# Nanobody substitutions against a Kineosporia acyl carrier protein

Target, acyl carrier protein from Kineosporia (possibly one domain of it): MTRDQIFATVVEFATSVGDQVSGQTIALDDTPLSVHGLSSMGLLQLFTQLEDHFGIRISDGDGLRAGSALDVVDLVERKLGARAGETS

Starting nanobody (VHH), numbered sequentially along the chain: QVQLVESGGGSVQAGGSLRLSCAASGYTDSIVVPAWFRQAPGKGDERVAVIGRRFGPTNYADSVKGRFTISQDNAKNTVYLQMNSLKPEDTALYYCASLFYSDSGEYEYNWGQGTQVTVSS

Structure prediction before any mutation:
Amino acid sequence: MTRDQIFATVVEFATSVGDQVSGQTIALDDTPLSVHGLSSMGLLQLFTQLEDHFGIRISDGDGLRAGSALDVVDLVERKLGARAGETS
Amino acid sequence: QVQLVESGGGSVQAGGSLRLSCAASGYTDSIVVPAWFRQAPGKGDERVAVIGRRFGPTNYADSVKGRFTISQDNAKNTVYLQMNSLKPEDTALYYCASLFYSDSGEYEYNWGQGTQVTVSS
């Protein structure tokens, strides 16, 4: 799973749970997801969708650290790497 | 580049229905999130509905939940907005939009020209 594939998935789910109305661009950077219309509740919904889709676990501690698209993509990539090491 | 063409707008009495269509052409494989926006007189843009192209999650503005349905036919590169139980407050210019992955590595909206919907009392 490439970072571009992870980013595309994060964008699809984040946009569907967020209230983005401005048409702003979404880059893989440290811009807070709240700028793209994602509330705290929306972020929790995003994490649930990512857990289900990728088969990973995102703890409350993980979630507190992941406020941007870059943070979320890095988190998912790290979880997939750890999971791959477990199951080969 | 993606091109978007809306159709299906018009005038209708309150309580009526309309179905908007948005046909996409060009580099449509880059589309990730089709959407409908609207701009009512004296108001800013409102995102009415979105649908995830690959996985299908939808979201609706609170003002249209239960009345509007977004759907897609990816074989035809077409997105629909079914609008039921229309109210005068739904009067607006409706824009088709698609969130796509640009050459700059960002996700951006591409916009159609808009189609007018007018709902009379």

All structures and effects on binding described here are computed predictions, not measurements.

## CDR2 positions 57 and 58

Arginine in place of the binder's Pro57 is expected to hurt binding. In the starting design, which serves as the baseline, this proline rests against Phe13 and Ser16 on a target helix. The candidate cannot be placed reliably, so its new contacts are unknown, but a long, charged side chain may be a poor neighbour for the target's phenylalanine ring. Proline stays.

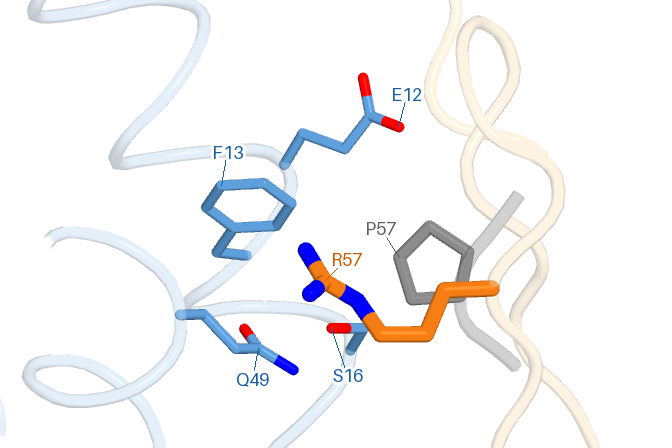
Arginine (orange) in place of Pro57 (gray), laid onto the baseline pose, with target Glu12, Phe13, Ser16 and Gln49 in blue. Here and below, any dashes link polar atoms that lie close in one sampled model; only those that persist from model to model count as bonds in the text.

Serine in place of the binder's Thr58 is expected to make little difference. The threonine only grazes target Ser16, and serine has no consistent contact. The methyl group that separates the two side chains seems to contribute little, and the baseline is unchanged.

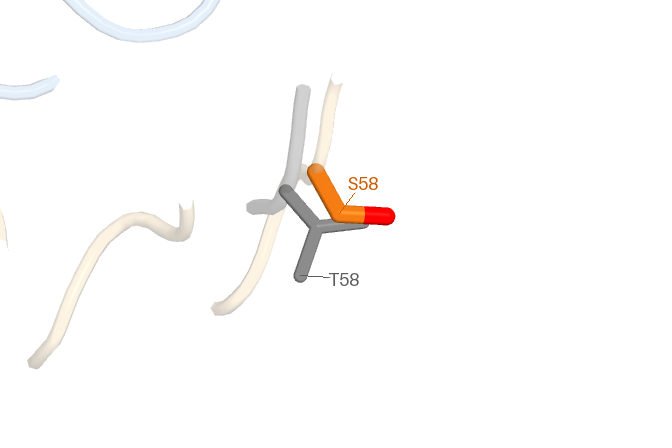
Serine in place of Thr58, with no target residue near enough to be drawn.

## Aromatic residues and their neighbours in CDR3 and CDR2

With glutamate in place of the binder's Tyr107, the substitution is expected to hurt badly. The tyrosine lies against target Phe7, Ala8 and Val11, while its backbone hydrogen-bonds to the backbone of target Ile26. No dependable pose emerges for the candidate. Glutamate probably covers this nonpolar patch poorly and brings a charge that is costly to bury, so the baseline keeps its tyrosine.

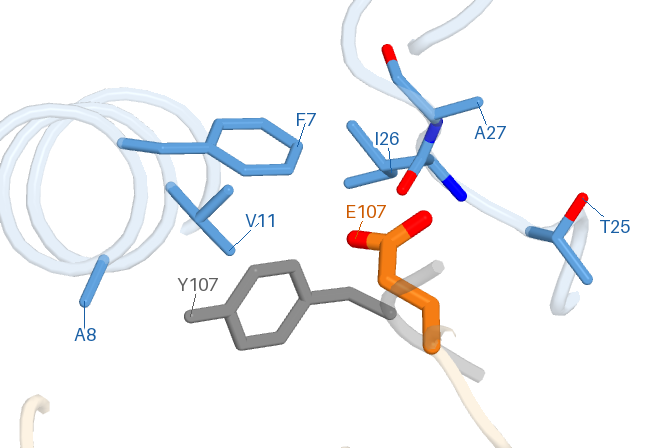
Glutamate in place of Tyr107, overlaid on the baseline pose beside target Phe7, Ala8, Val11 and Ile26.

The next candidate has serine in place of Gly52 and histidine in place of Tyr109, a pair expected to hurt severely. In the baseline, binder Gly52 just reaches target Glu12, and binder Tyr109 sits against target Gly23. The new arrangement is uncertain. Serine could crowd a tight spot, or histidine could cover the target loop less well, but the effects cannot be separated. Neither substitution is kept.

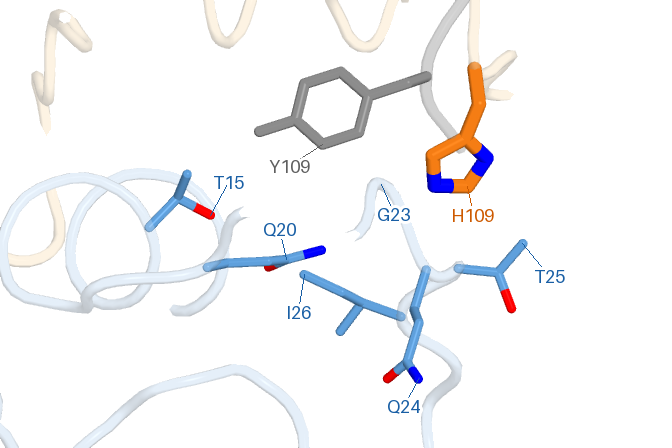
Histidine in place of Tyr109, laid onto the baseline pose with target Thr15, Gln20, Gly23 and Gln24.

Glutamate in place of Pro57, together with glycine in place of Tyr101, is expected to hurt a great deal. The binder gives up the proline that meets target Phe13 and Ser16 and a tyrosine that skims target Asp4, and it no longer has a well-defined position. A charge beside the target's aromatic ring is one possible cause, and a floppier CDR3 with glycine is another. The baseline stands.

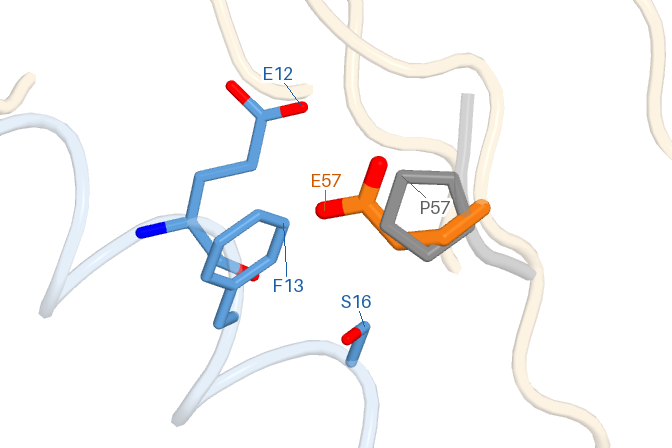
Glutamate in place of Pro57, superimposed on the baseline pose near target Glu12, Phe13 and Ser16.

Asparagine in place of the binder's Phe55 is expected to hurt greatly. The phenylalanine nestles among target Thr9, Glu12, Phe13 and His53, and its backbone forms a hydrogen bond to that same glutamate. The candidate's contacts cannot be assigned with confidence. A small polar amide presumably cannot replace the broad nonpolar surface of the ring, and the substitution is dropped.

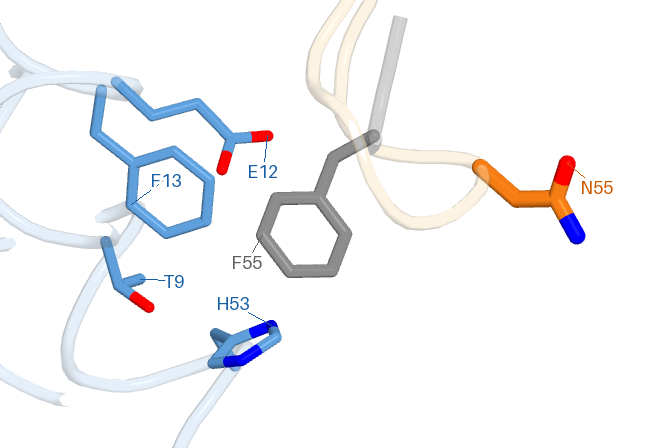
Asparagine in place of Phe55, with target Thr9, Glu12, Phe13 and His53.

Combining isoleucine in place of Tyr101 with arginine in place of Tyr107 is expected to hurt sharply. Binder Tyr101 is marginal at target Asp4, whereas binder Tyr107 covers target Phe7, Ala8 and Val11. The candidate yields no trustworthy pose. Given the result with glutamate, a charge at position 107 is the natural suspect, although the isoleucine may share responsibility. Both tyrosines remain.

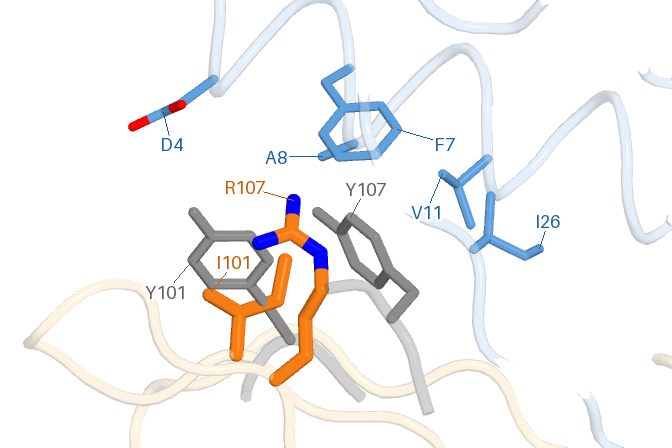
Arginine in place of Tyr107 and isoleucine in place of Tyr101, laid onto the baseline pose with target Asp4, Phe7, Ala8, Val11 and Ile26.

Tryptophan in place of the binder's Thr58 is expected to hurt badly. The threonine's faint contact with target Ser16 does not explain so large a loss, and the tryptophan candidate cannot be positioned reliably. Since serine is tolerated here, the trouble may be bulk, with the indole disturbing the shape of CDR2. Threonine is retained.

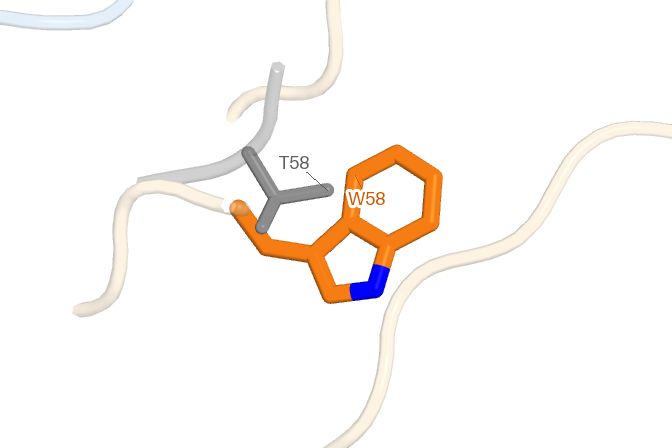
Tryptophan in place of Thr58, overlaid on the baseline pose, with no target residue close enough to show.

Putting isoleucine in place of the binder's Tyr107 is expected to hurt severely. The tyrosine's fit against target Phe7, Ala8 and Val11 and its backbone bond to target Ile26 give way to an unresolved pose. Isoleucine is nonpolar, so charge cannot account for every loss at this position. The patch seems to call for the reach and flat face of an aromatic ring. The baseline does not change.

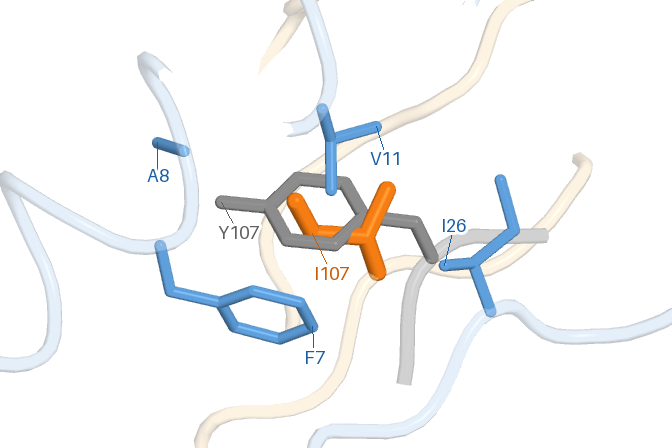
Isoleucine in place of Tyr107, beside target Phe7, Ala8, Val11 and Ile26.

Lysine in place of the binder's Phe55 is expected to hurt a great deal. The ring contacts target Thr9, Glu12, Phe13 and His53, while the lysine candidate has no reliable placement. Lysine could in principle pair with the target's glutamate, but any such attraction apparently fails to repay the lost packing. Phenylalanine stays.

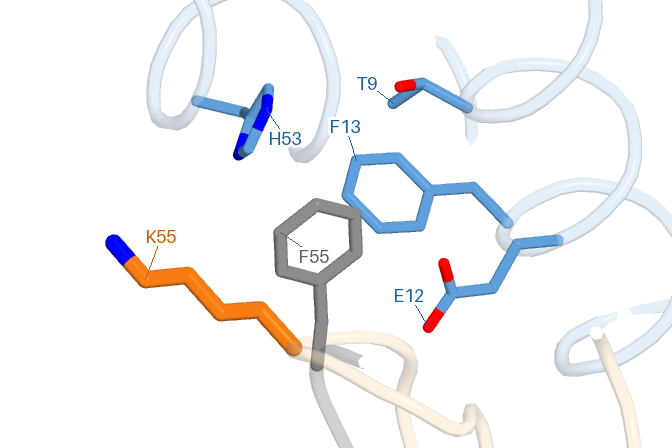
Lysine in place of Phe55, among target Thr9, Glu12, Phe13 and His53.

Tryptophan in place of the binder's Tyr109 is expected to help. The tyrosine leans on Gly23 in the target loop, whereas tryptophan reaches Thr15 on the target helix. Elsewhere, binder Pro57 gains a contact with target Glu12, and binder Val32 loses its own contact with that residue. The larger ring system plausibly fills the space between helix and loop more fully. This candidate becomes the baseline.

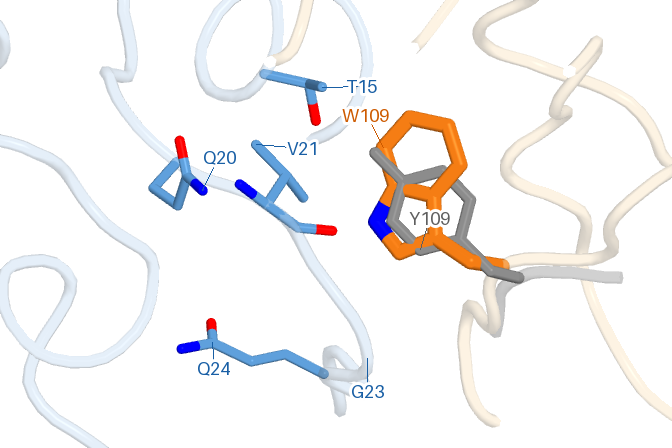
Tryptophan in place of Tyr109, with target Thr15, Gln20, Val21, Gly23 and Gln24.

## Charged side chains in CDR2 and CDR3

Lysine in place of the binder's Arg53 is expected to be about neutral. Either residue makes only glancing contact with target Glu12. The positive charge is conserved, and the guanidinium group of arginine appears to have no special role. The substitution is not carried forward.

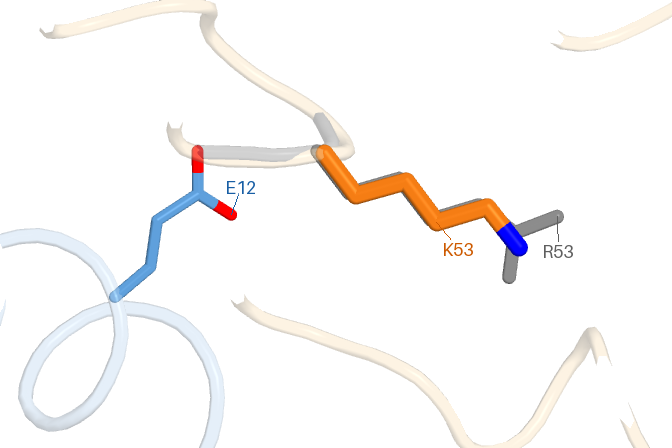
Lysine in place of Arg53, near target Glu12.

Threonine in place of the binder's Glu106 is expected neither to help nor to hurt appreciably. Both side chains lie against Thr25 and Ala27 in the target loop, though in the candidate binder Pro57 loses touch with target Glu12. These uncharged loop residues seem to need neither the length nor the charge of glutamate. The baseline keeps Glu106.

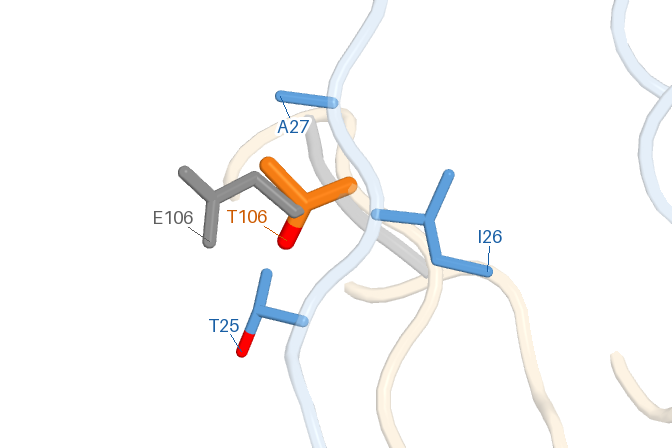
Threonine in place of Glu106, alongside target Thr25, Ile26 and Ala27.

## CDR2 and CDR1 along the target helices

Leucine in place of the binder's Pro57 is expected to help. The baseline proline touches target Glu12, Phe13 and Ser16; leucine leaves Glu12, keeps Phe13 and Ser16, and extends to target Gln49. Set beside the result for arginine, this suggests that extra reach pays off when the side chain is nonpolar. Leu57 joins Trp109 in the baseline.

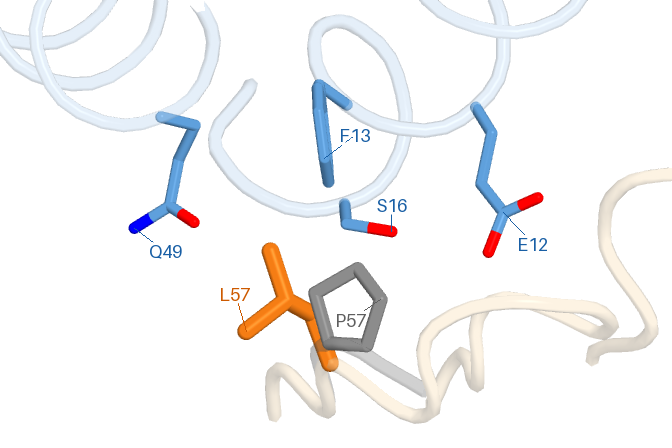
Leucine in place of Pro57, with target Glu12, Phe13, Ser16 and Gln49.

With threonine in place of the binder's Val50, the substitution is expected to hurt. Valine brushes target Thr15 and Ser16, and threonine retains only the light contact with Thr15. The two side chains are nearly the same shape, so the cost may come from putting a hydroxyl where a methyl group was sheltered, although such faint contacts cannot settle the matter. Valine remains.

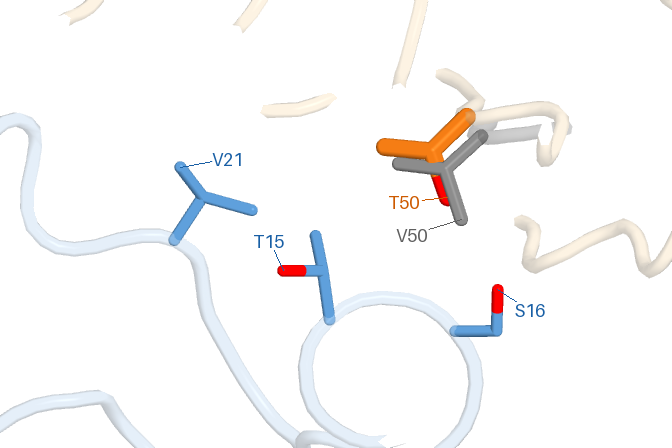
Threonine in place of Val50, near target Thr15, Ser16 and Val21.

Lysine in place of Arg53, now on the baseline carrying Leu57, is expected to leave binding much the same. In this setting, both arginine and lysine hydrogen-bond to target Glu12 through the binder's backbone. A main-chain bond is available to either residue, which probably explains the indifference. Arginine stays.

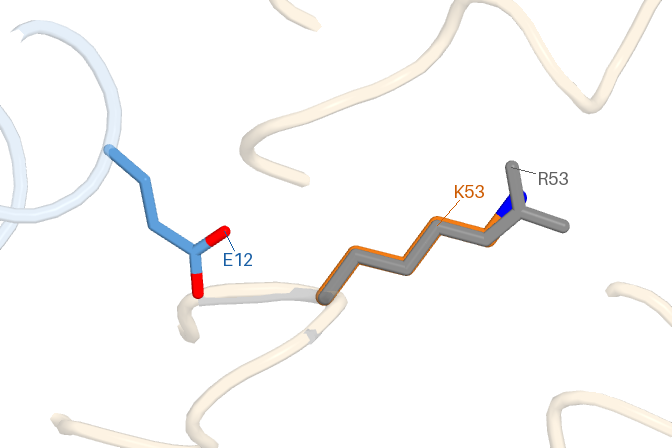
Lysine in place of Arg53, shown with target Glu12.

In CDR1, alanine in place of Val33 and threonine in place of Pro34 are together expected to help. Binder Val33 contacts target Glu12 and Thr15, while the smaller alanine meets only Thr15. Position 34 has no persistent contact before or after, so the contacts do not explain the gain. Less crowding or a freer backbone might, but neither substitution can be credited alone. Both enter the baseline.

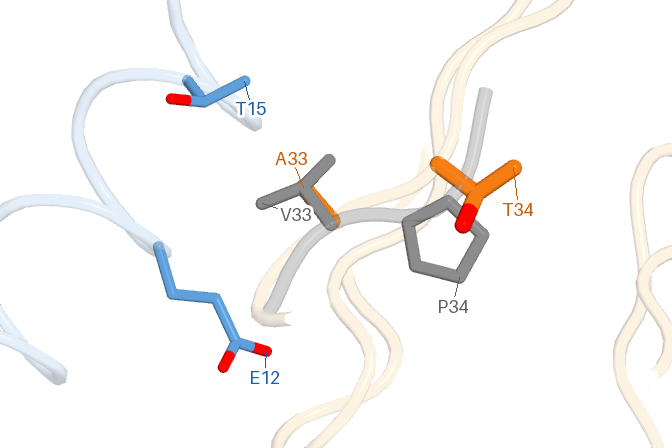
Alanine in place of Val33 and threonine in place of Pro34, with target Glu12 and Thr15.

Isoleucine in place of the binder's Leu57 is expected to have essentially no effect. Like leucine, it sits against target Phe13, Ser16 and Gln49. The site appears to reward an aliphatic side chain of this size wherever it branches. The baseline retains leucine.

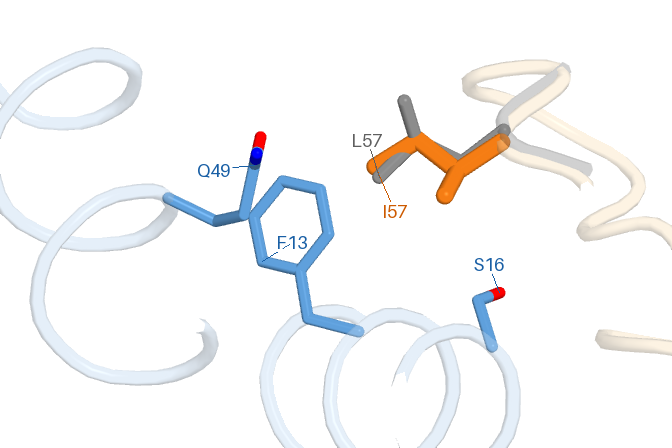
Isoleucine in place of Leu57, beside target Phe13, Ser16 and Gln49.

Leucine in place of the binder's Phe55 is expected to hurt. Leucine preserves the backbone hydrogen bond to target Glu12 and the packing against target Glu12, Phe13 and His53, but loses target Thr9. Binder Arg54 gains a hydrogen bond to that threonine, which apparently does not compensate. The loss is milder than those with asparagine or lysine, suggesting that nonpolar character does part of the job and the ring's breadth adds to it. Phenylalanine is kept.

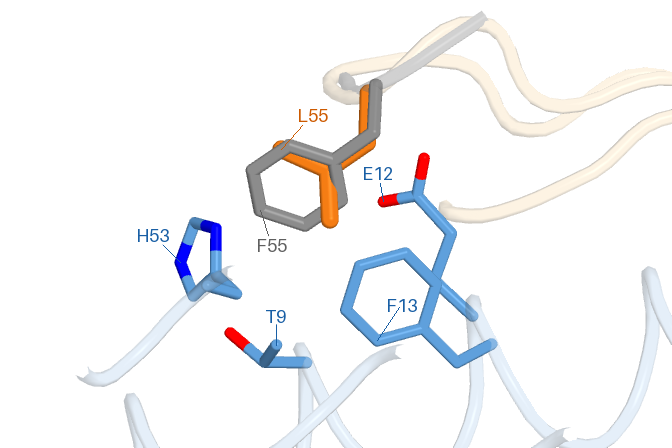
Leucine in place of Phe55, with target Thr9, Glu12, Phe13 and His53.

## The whole interface

The best design overall carries Ala33, Thr34, Leu57 and Trp109. Together these substitutions are expected to help greatly relative to the start, and the interface is predicted with moderate confidence.

Final nanobody: QVQLVESGGGSVQAGGSLRLSCAASGYTDSIVATAWFRQAPGKGDERVAVIGRRFGLTNYADSVKGRFTISQDNAKNTVYLQMNSLKPEDTALYYCASLFYSDSGEYEWNWGQGTQVTVSS

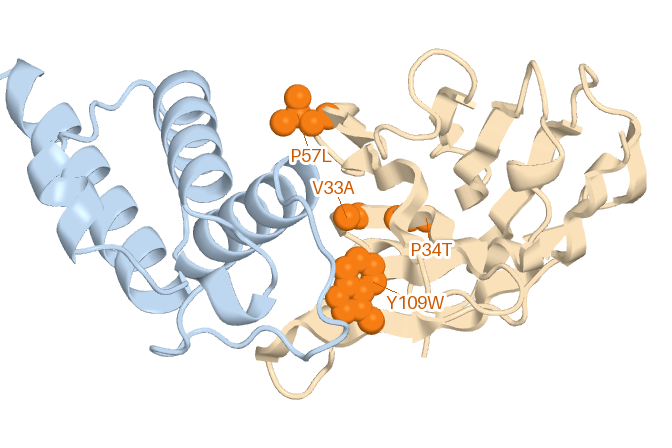
The final complex, with the target in pale blue, the binder in pale orange and the side chains that differ from the start as orange spheres.

The predictions favor a binder that meets this target with aromatic side chains. Binder Tyr107 covers target Phe7, Ala8 and Val11, and binder Phe55 fits among target Thr9, Glu12, Phe13 and His53; no replacement tried matches either. At binder position 109 tryptophan is preferred to tyrosine, and in the final model it spans target Thr15, Val21 and Gly23. Binder position 57 is best served by leucine or isoleucine, reaching across target Phe13 and Ser16 to Gln49.

Around these anchors, the predictions favor valine over threonine at binder position 50, and Ala33 with Thr34 as a pair. Hydrogen bonds involving the main chain complete the modelled interface: binder residues 53 to 55 with target Glu12, binder Tyr107 with target Ile26, binder Asn59 with target Ser16, and binder Arg47 with target Gly18. The binder has some latitude for lysine at 53, serine at 58 and threonine at 106.

The changes to avoid, as far as the predictions go, are removing the rings at binder positions 55 and 107, placing charge at 55, 57 or 107, and adding a bulky side chain at 58.